# Editing a nanobody against a Clostridiaceae DUF3892 protein

The target is a DUF3892 domain-containing protein from Clostridiaceae, and the sequence considered here may be one domain of it. The binder is a nanobody (VHH) of 121 residues.

Target sequence: MKSLKIEKLIKDGEKNIIGYELNTGSIIDNEQAVYMIKKGELSGVRIVCDEKGKEKIEGRDFNLENLPEVK

Starting nanobody: QVQLVESGGGLVQAGGSLRLSCAASGFTSNNRLVHWYRQAPGKEREWVAAILMGFKGAHYADSVKGRFTISRDNAKNTVYLQMNSLKPEDTAVYYCNVLQFTAGGEDEEYWGQGTQVTVSA

Predicted complex (target, then binder):
């Protein structure tokens, strides 16, 4: 299997990221994305902590927020 | 063919509860994002809640947090909105919205016809 990558963002009605679409067409939520990064299963992303200590996802060499949104 | 049917609306006194249903048919997968929206007369449509099918996480607008609960029954292809501690400002037509994700294709958006919720003082 080729490396899994995040290709699109899934947002709620207040524009918070709630999930992602992968290059395979699969959908994952934020919790599963964090788990996959820790397991080395997602390429091109890293985990960062916000000011409250909550884990968030960031692109290593790109701005994750510039990815297209699912409609 | 895809159909969404909302139900469960009605007239209720402030402080009361209602449970809305969005019954879905004709979808080919559980690869869906389901929203509830509402629109009061003379106002812009407002997002209320969302659930990503296949996952446990539920998401809410700040105005309804702690009072509304979105849930799903995958066996019935139905999404629910449990509305508690209702206020007159919750009066609106409530709409179910579905975004169907498609691998290798365009995502498809569907709307229900809406169900009226009226909360009297």
């Amino acid at each position: 299997m080729k490396s899994l990558k995040i290709e699109k963002l899934i947002k709620d009605g207040e524009k918070n990221i709630i999930g992602y679409e992968l290059n395979t067409g699969s959908i994952i939520d934020n919790e599963q994305a964090v788990y996959m990064i820790k397991k080395g299963e997602l390429s091109g992303v890293r985990i960062v902590c916000d000011e409250k200590g909550k884990e968030k996802i960031e692109g290593r060499d790109f701005n994750l927020e510039n990815l297209p949104e699912v409609k | 063919q895809v159909q969404l049917v909302e139900s469960g609306g009605g007239l209720v006194q402030a402080g009361g509860s209602l449970r809305l249903s969005c019954a879905a048919s004709g979808f080919t997968s559980n690869n869906r994002l389901v929203h509830w929206y509402r629109q009061a007369p003379g106002k812009e449509r407002e997002w209320v809640a969302a659930i990503l099918m296949g996952f446990k996480g539920a998401h809410y607008a700040d105005s309804v947090k702690g009072r509304f609960t979105i849930s799903r029954d995958n066996a019935k292809n139905t999404v629910y909105l449990q509305m508690n501690s209702l206020k007159p400002e919750d009066t609106a037509v409530y709409y179910c919205n579905v975004l169907q994700f498609t691998a290798g294709g365009e995502d498809e958006e569907y709307w229900g016809q809406g169900t009226q919720v009226t909360v009297s003082a």

Residues are numbered sequentially along each chain, not by an antibody scheme. The site lies mainly on the target's strands, which present the hydrophobic Ile10 and Ile18, the charged Lys8 and Glu21, and a stretch from Gly25 to Asp29 that includes Ile27 and Ile28. It extends to the helical Gln32 and to loop residues, among them Asp12 to Glu14 and the terminal Val70 and Lys71.

The starting nanobody meets this surface with all three complementarity-determining regions (CDRs) and part of its framework. Each design is made from, and compared with, the best one so far, termed the current lead. Nothing is measured in the laboratory: every structure and every effect is a computational prediction.

## F55Y

Following F55Y in CDR2, predicted binding to the target is enhanced. Phe55 rests against the target's Ile27, Ile28 and Asp29. Tyr55 lies against Ile28, Asp29 and Gln32 of the target and hydrogen-bonds to its Ile27 backbone, as the binder's Asn31 now does too. Exposed backbone is a natural partner for polar side chains, so these bonds may contribute. This design becomes the current lead.

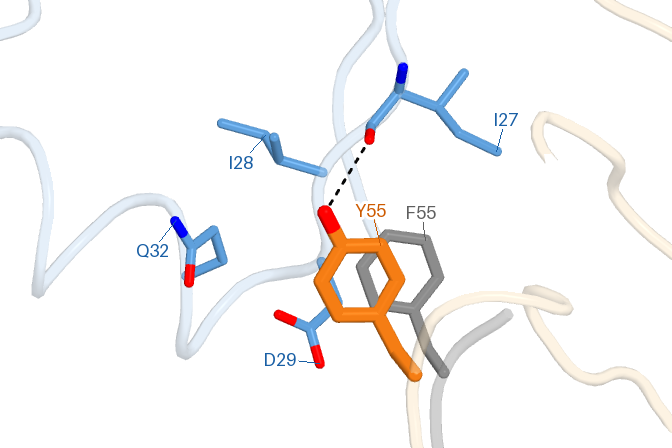
The F55Y edit, with the old side chain in gray, the new one in orange and target residues Ile27, Ile28, Asp29 and Gln32 in blue. Throughout, dashed lines are the polar contacts of just the one model drawn; only those that persist from model to model count as bonds in the text.

## Y55H

For the binder carrying Y55H, the modelled association is disfavored relative to the current lead. His55 keeps the bond to the target's Ile27 backbone and adds one to Gln32, but no longer covers Asp29. Since the design falls behind despite these bonds, the broader surface of a six-membered ring may matter more here than polar contacts. Tyr55 stays.

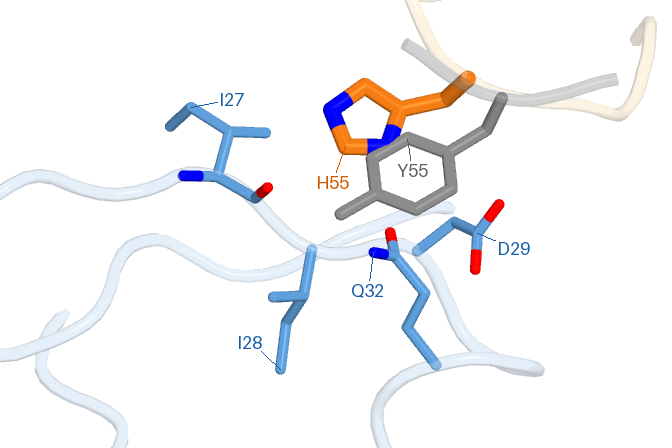
Y55H beside target residues Ile27, Ile28, Asp29 and Gln32.

## R32Y and H35I

Prediction places the CDR1 pair R32Y and H35I below the current lead. Binder position 32 only grazes the target's Ile27 as either residue, while Ile35 loses the marginal contact of His35 with the target's Lys11. Elsewhere, the binder's Leu52 trades target Ile10 and Asp29 for Ile18 and Ile27. Neither new side chain finds a firm partner, but their effects cannot be separated, and both are dropped.

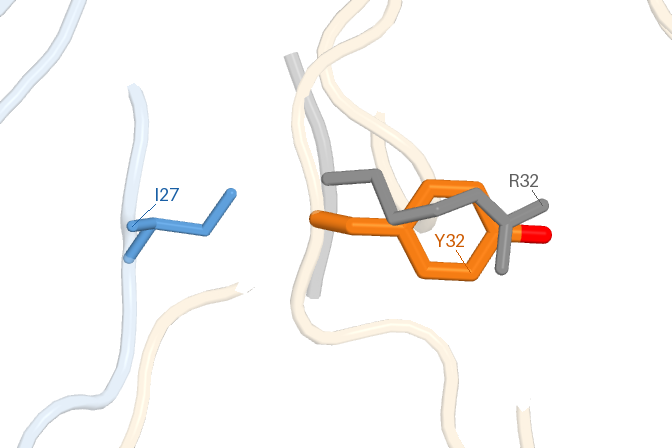
R32Y near the target's Ile27.

## L99I and G105R

With L99I and G105R in CDR3, binding is predicted to strengthen. Leu99 touches the target's Val70, whereas Ile99 reaches Lys71 as well. Binder position 105 has no persistent contact as glycine or arginine. A better fit of isoleucine against the target's C-terminus is plausible, although an indirect effect of arginine on loop shape or charge is also possible. Both edits enter the current lead.

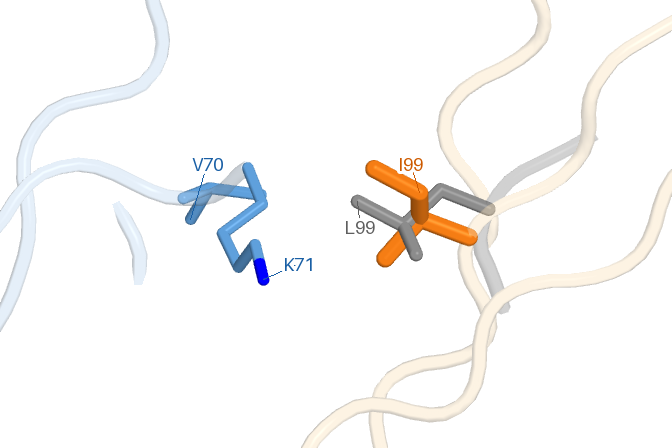
L99I with the target's Val70 and Lys71.

## D107K

For the binder carrying D107K in CDR3, the computed association is strongly disfavored relative to the current lead. Asp107 forms a salt bridge with the target's Lys8 while lying near its like-charged Glu21. Lys107 loses the bridge and settles on the target's Val70, which the binder's Ile99 ceases to touch. Pairing with Lys8 appears to be worth more than relief from repulsion by Glu21, and Asp107 is retained.

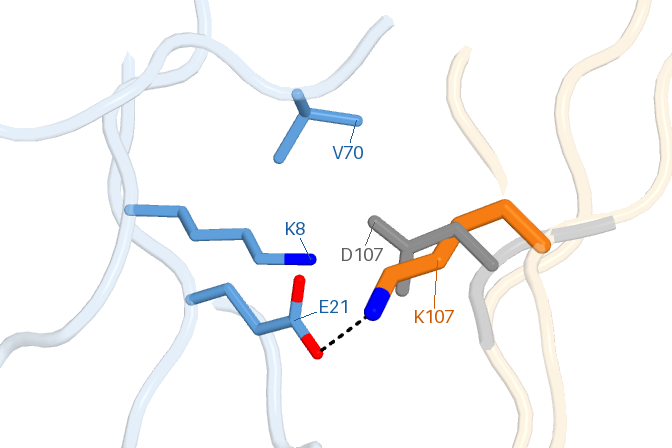
D107K among target residues Lys8, Glu21 and Val70.

## E106D

Modelling places E106D level with the current lead. This CDR3 residue makes no lasting contact with the target in either form, so shortening it while keeping its charge presumably leaves the interface undisturbed. The edit is not carried forward.

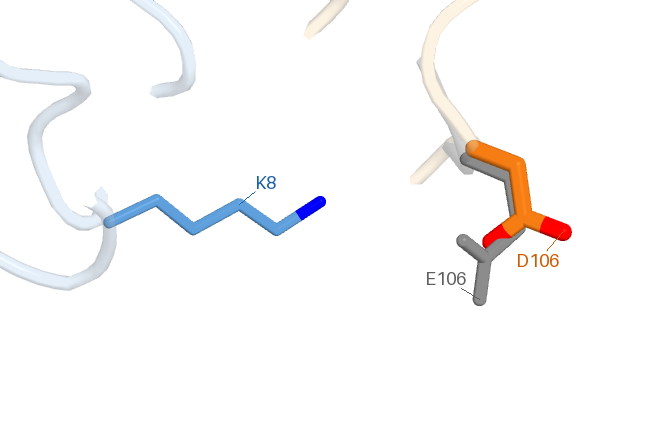
E106D shown with the target's Lys8.

## L52P

Following L52P in CDR2, predicted binding is greatly reduced. Leu52 spans the target's Ile10, Ile27 and Asp29, but Pro52 hardly reaches Ile27. The binder's Leu33 also leaves target Ile10, and its Tyr55 loses the backbone hydrogen bond. Proline is short and restricts the main chain, so it probably both uncovers the hydrophobic patch and distorts the loop. Leu52 stays.

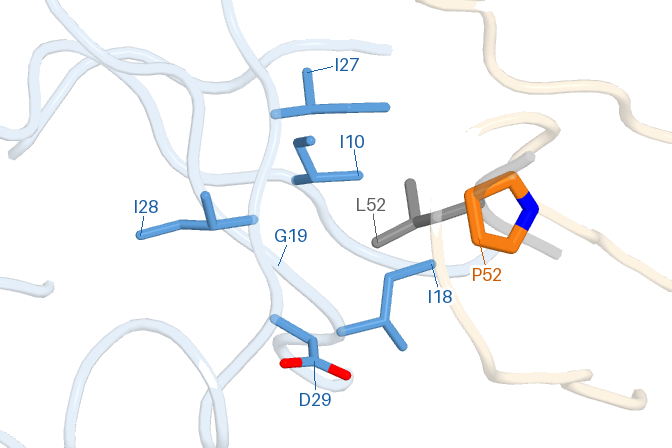
L52P facing target residues Ile10, Ile18, Gly19 and Ile27 to Asp29.

## N31F and A50M

For the binder carrying N31F in CDR1 and A50M in CDR2, association is predicted to be far less favorable than for the current lead. Asn31 hydrogen-bonds to the target's backbone at Gly25 and Ile27 and leans on Ser26, whereas Phe31 offers only nonpolar contact with Ile27. Met50 reaches the target's Asp12 and Ile18, where alanine merely brushes Ile18. The lost bonds are a likely cost, though crowding by methionine cannot be excluded. Neither edit is kept.

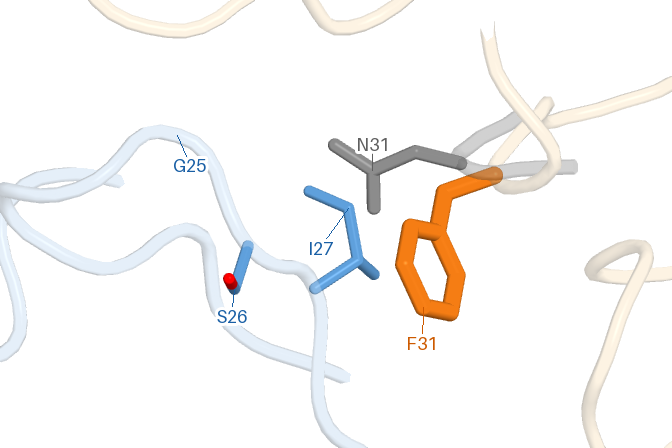
N31F alongside the target's Gly25, Ser26 and Ile27.

## N31Y

The prediction for N31Y falls below the current lead. Tyr31 lies against the target's Ser26 and Ile27 but makes none of the backbone bonds of asparagine. As a single edit, it supports the inference that a small amide suits this strand better than an aromatic ring. Asn31 remains.

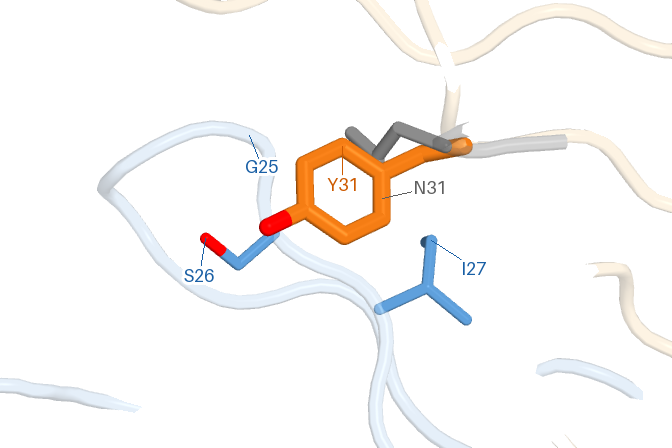
N31Y alongside the target's Gly25, Ser26 and Ile27.

## H35R

Following H35R in CDR1, computed binding is enhanced. His35 scarcely meets the target's Lys11, whereas Arg35 hydrogen-bonds to the backbone of the target's Lys71. The binder's Asp62 also settles against target Glu14. Arginine's length and hydrogen-bond donors seem to let it cross a gap that neither histidine nor isoleucine spans. The edit joins the current lead.

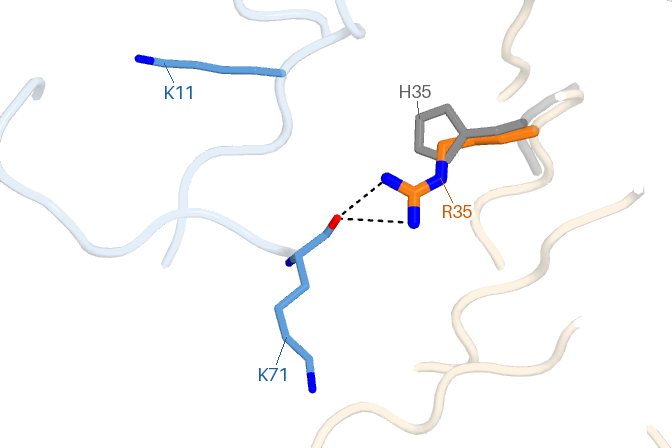
H35R with the target's Lys11 and Lys71.

## D107E

For the binder carrying D107E, the predicted association is on par with the current lead. Glu107 preserves the salt bridge to the target's Lys8 and packs more closely with both Lys8 and Glu21, while still facing the latter's negative charge. Charge thus appears more important than length at this position. The current lead keeps Asp107.

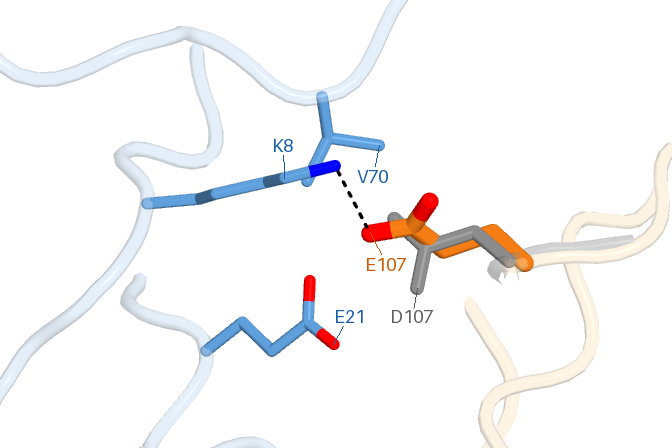
D107E among target residues Lys8, Glu21 and Val70.

## L33K and Y55A

Modelling puts L33K in CDR1, combined with Y55A, far below the current lead. Lys33 keeps leucine's contact with the target's Ile10 and adds bonds to the target backbone at Lys11 and Lys71. Ala55 touches only target Asp29, giving up Ile28, Gln32 and the bond to Ile27. Removal of the ring may outweigh the new bonds, but a charge beside the hydrophobic patch could also be costly. Both edits are discarded.

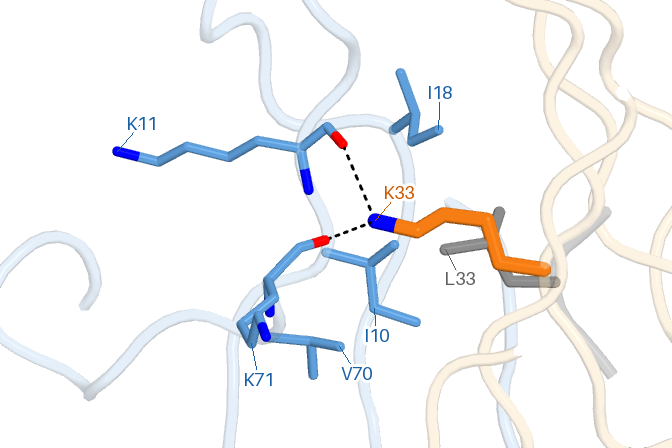
L33K with target residues Ile10, Lys11, Ile18, Val70 and Lys71.

## N31I and Y55G

Following N31I and Y55G, predicted binding drops sharply. Ile31 touches the target's Ile27 without asparagine's hydrogen bonds, and Gly55 retains only glancing contact with target Asp29 and Gln32. A new salt bridge between binder Lys56 and target Glu31 does not compensate. Both edits remove contacts along the same strand, so either could account for much of the loss, and neither is adopted.

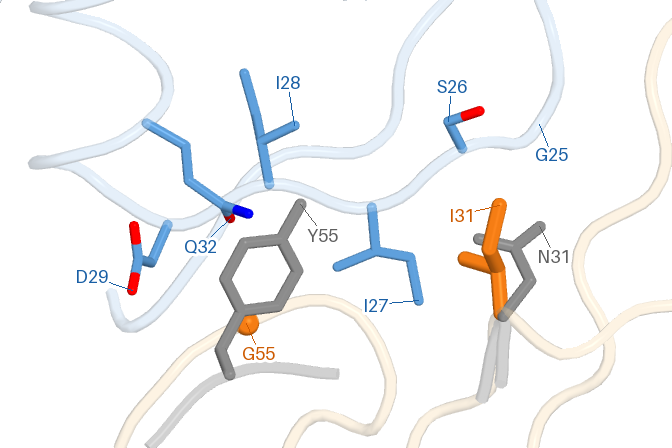
Y55G and N31I along target residues Gly25 to Asp29 and Gln32.

## Y55F

For the binder carrying the reversion Y55F, the modelled association matches that of the current lead. Phe55 cannot make the backbone bond, yet covers the target's Ile27, Ile28, Asp29 and Gln32. This qualifies the earlier gain from tyrosine: in the present background the ring seems sufficient and the hydroxyl dispensable. The contacts do not clearly explain why the two comparisons differ. Tyr55 is kept.

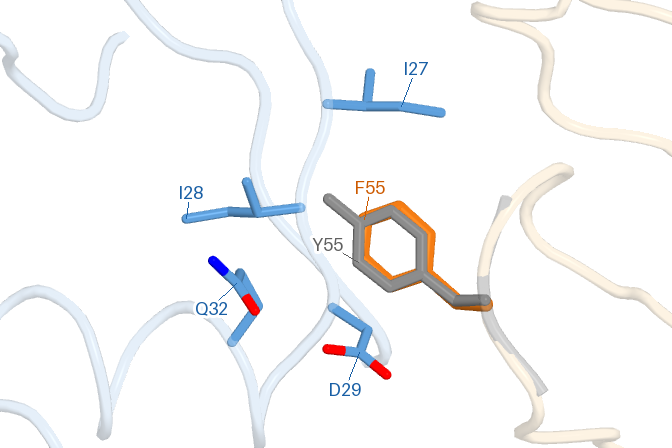
Y55F beside target residues Ile27, Ile28, Asp29 and Gln32.

## L33I and Y55F

Prediction places L33I with Y55F level with the current lead. Ile33 meets the target's Ile10 as leucine does, and Phe55 again exchanges the hydrogen bond for packing on target Ile27. Because Y55F alone is neutral, binder position 33 appears to accept either aliphatic residue. The current lead is unchanged.

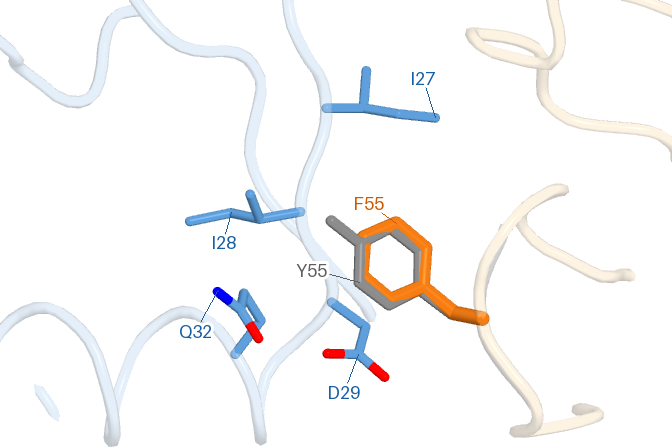
The Y55F edit of this pair, with target residues Ile27, Ile28, Asp29 and Gln32.

## L52E and Y55S

After L52E and Y55S, binding is expected to be much weaker. Of leucine's target partners, Ile18, Ile27 and Asp29, Glu52 keeps only Ile27, while Ser55 does no more than skim the target's Gln32. The nanobody shifts, and its Asn31 and Leu33 lose their packing on target Ser26 and Ile10, respectively. An acid is probably ill suited to a patch of isoleucines bordered by aspartate, but its effect is confounded with loss of the ring. Neither edit is kept.

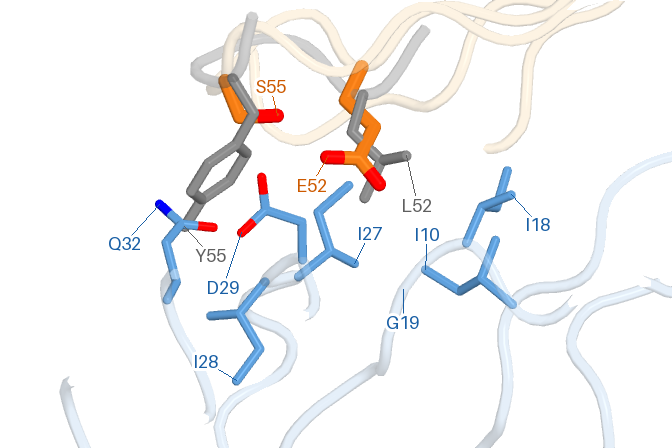
L52E and Y55S facing target residues Ile10, Ile18, Gly19, Ile27 to Asp29 and Gln32.

## R35S

For the binder carrying R35S, the computed association is strongly disfavored relative to the current lead. Ser35 loses the bond to the target's Lys71 backbone and finds no other stable partner, and the binder's Asp62 loses its packing against target Glu14. The contacts gained with arginine thus disappear with it, which suggests that polarity without reach is insufficient. Arg35 stays.

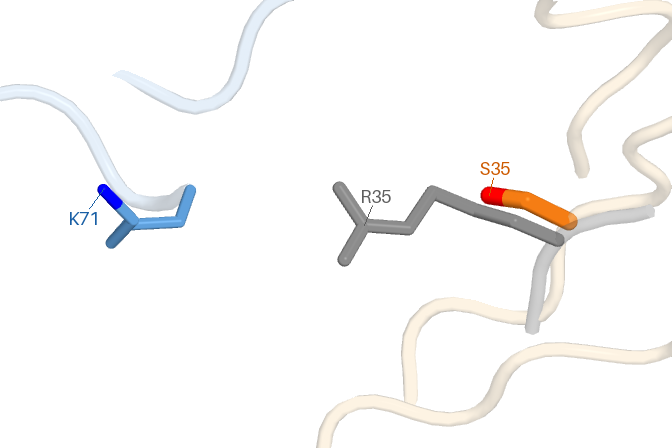
R35S with the target's Lys71.

## The design carrying H35R, F55Y, L99I and G105R

The best design overall combines H35R, F55Y, L99I and G105R. Its predicted binding is far better than that of the starting nanobody, and its interface is modelled with confidence.

Final sequence: QVQLVESGGGLVQAGGSLRLSCAASGFTSNNRLVRWYRQAPGKEREWVAAILMGYKGAHYADSVKGRFTISRDNAKNTVYLQMNSLKPEDTAVYYCNVIQFTAGREDEEYWGQGTQVTVSA

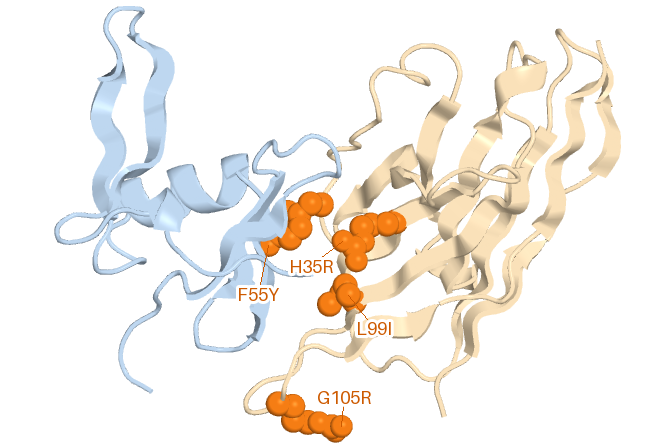
The final complex, with the target in pale blue, the binder in pale orange and the side chains that differ from the start as orange spheres.

## What this target wants from a binder

The predictions favor a hydrophobic center over the target's isoleucines: leucine or isoleucine at binder position 33, leucine at 52, and tyrosine or phenylalanine at 55. The binder's Trp47, His59, Ile99 and Phe101 extend the packing, although none is tested alone.

Around this center, they favor polar side chains with specific partners. Asparagine at binder position 31 bonds to the target's Gly25 and Ile27 backbone, arginine at 35 reaches the backbone of its Lys71, and aspartate or glutamate at 107 pairs with its Lys8.

They disfavor aromatic residues at binder position 31, a short side chain at 35, proline at 52, histidine at 55 and lysine at 107. Designs with a small residue at 55, or a charge at 33 or 52, also fare poorly, though these occur only as paired edits. In the modelled complexes, new contacts elsewhere do not make up for losing the central packing or these polar anchors.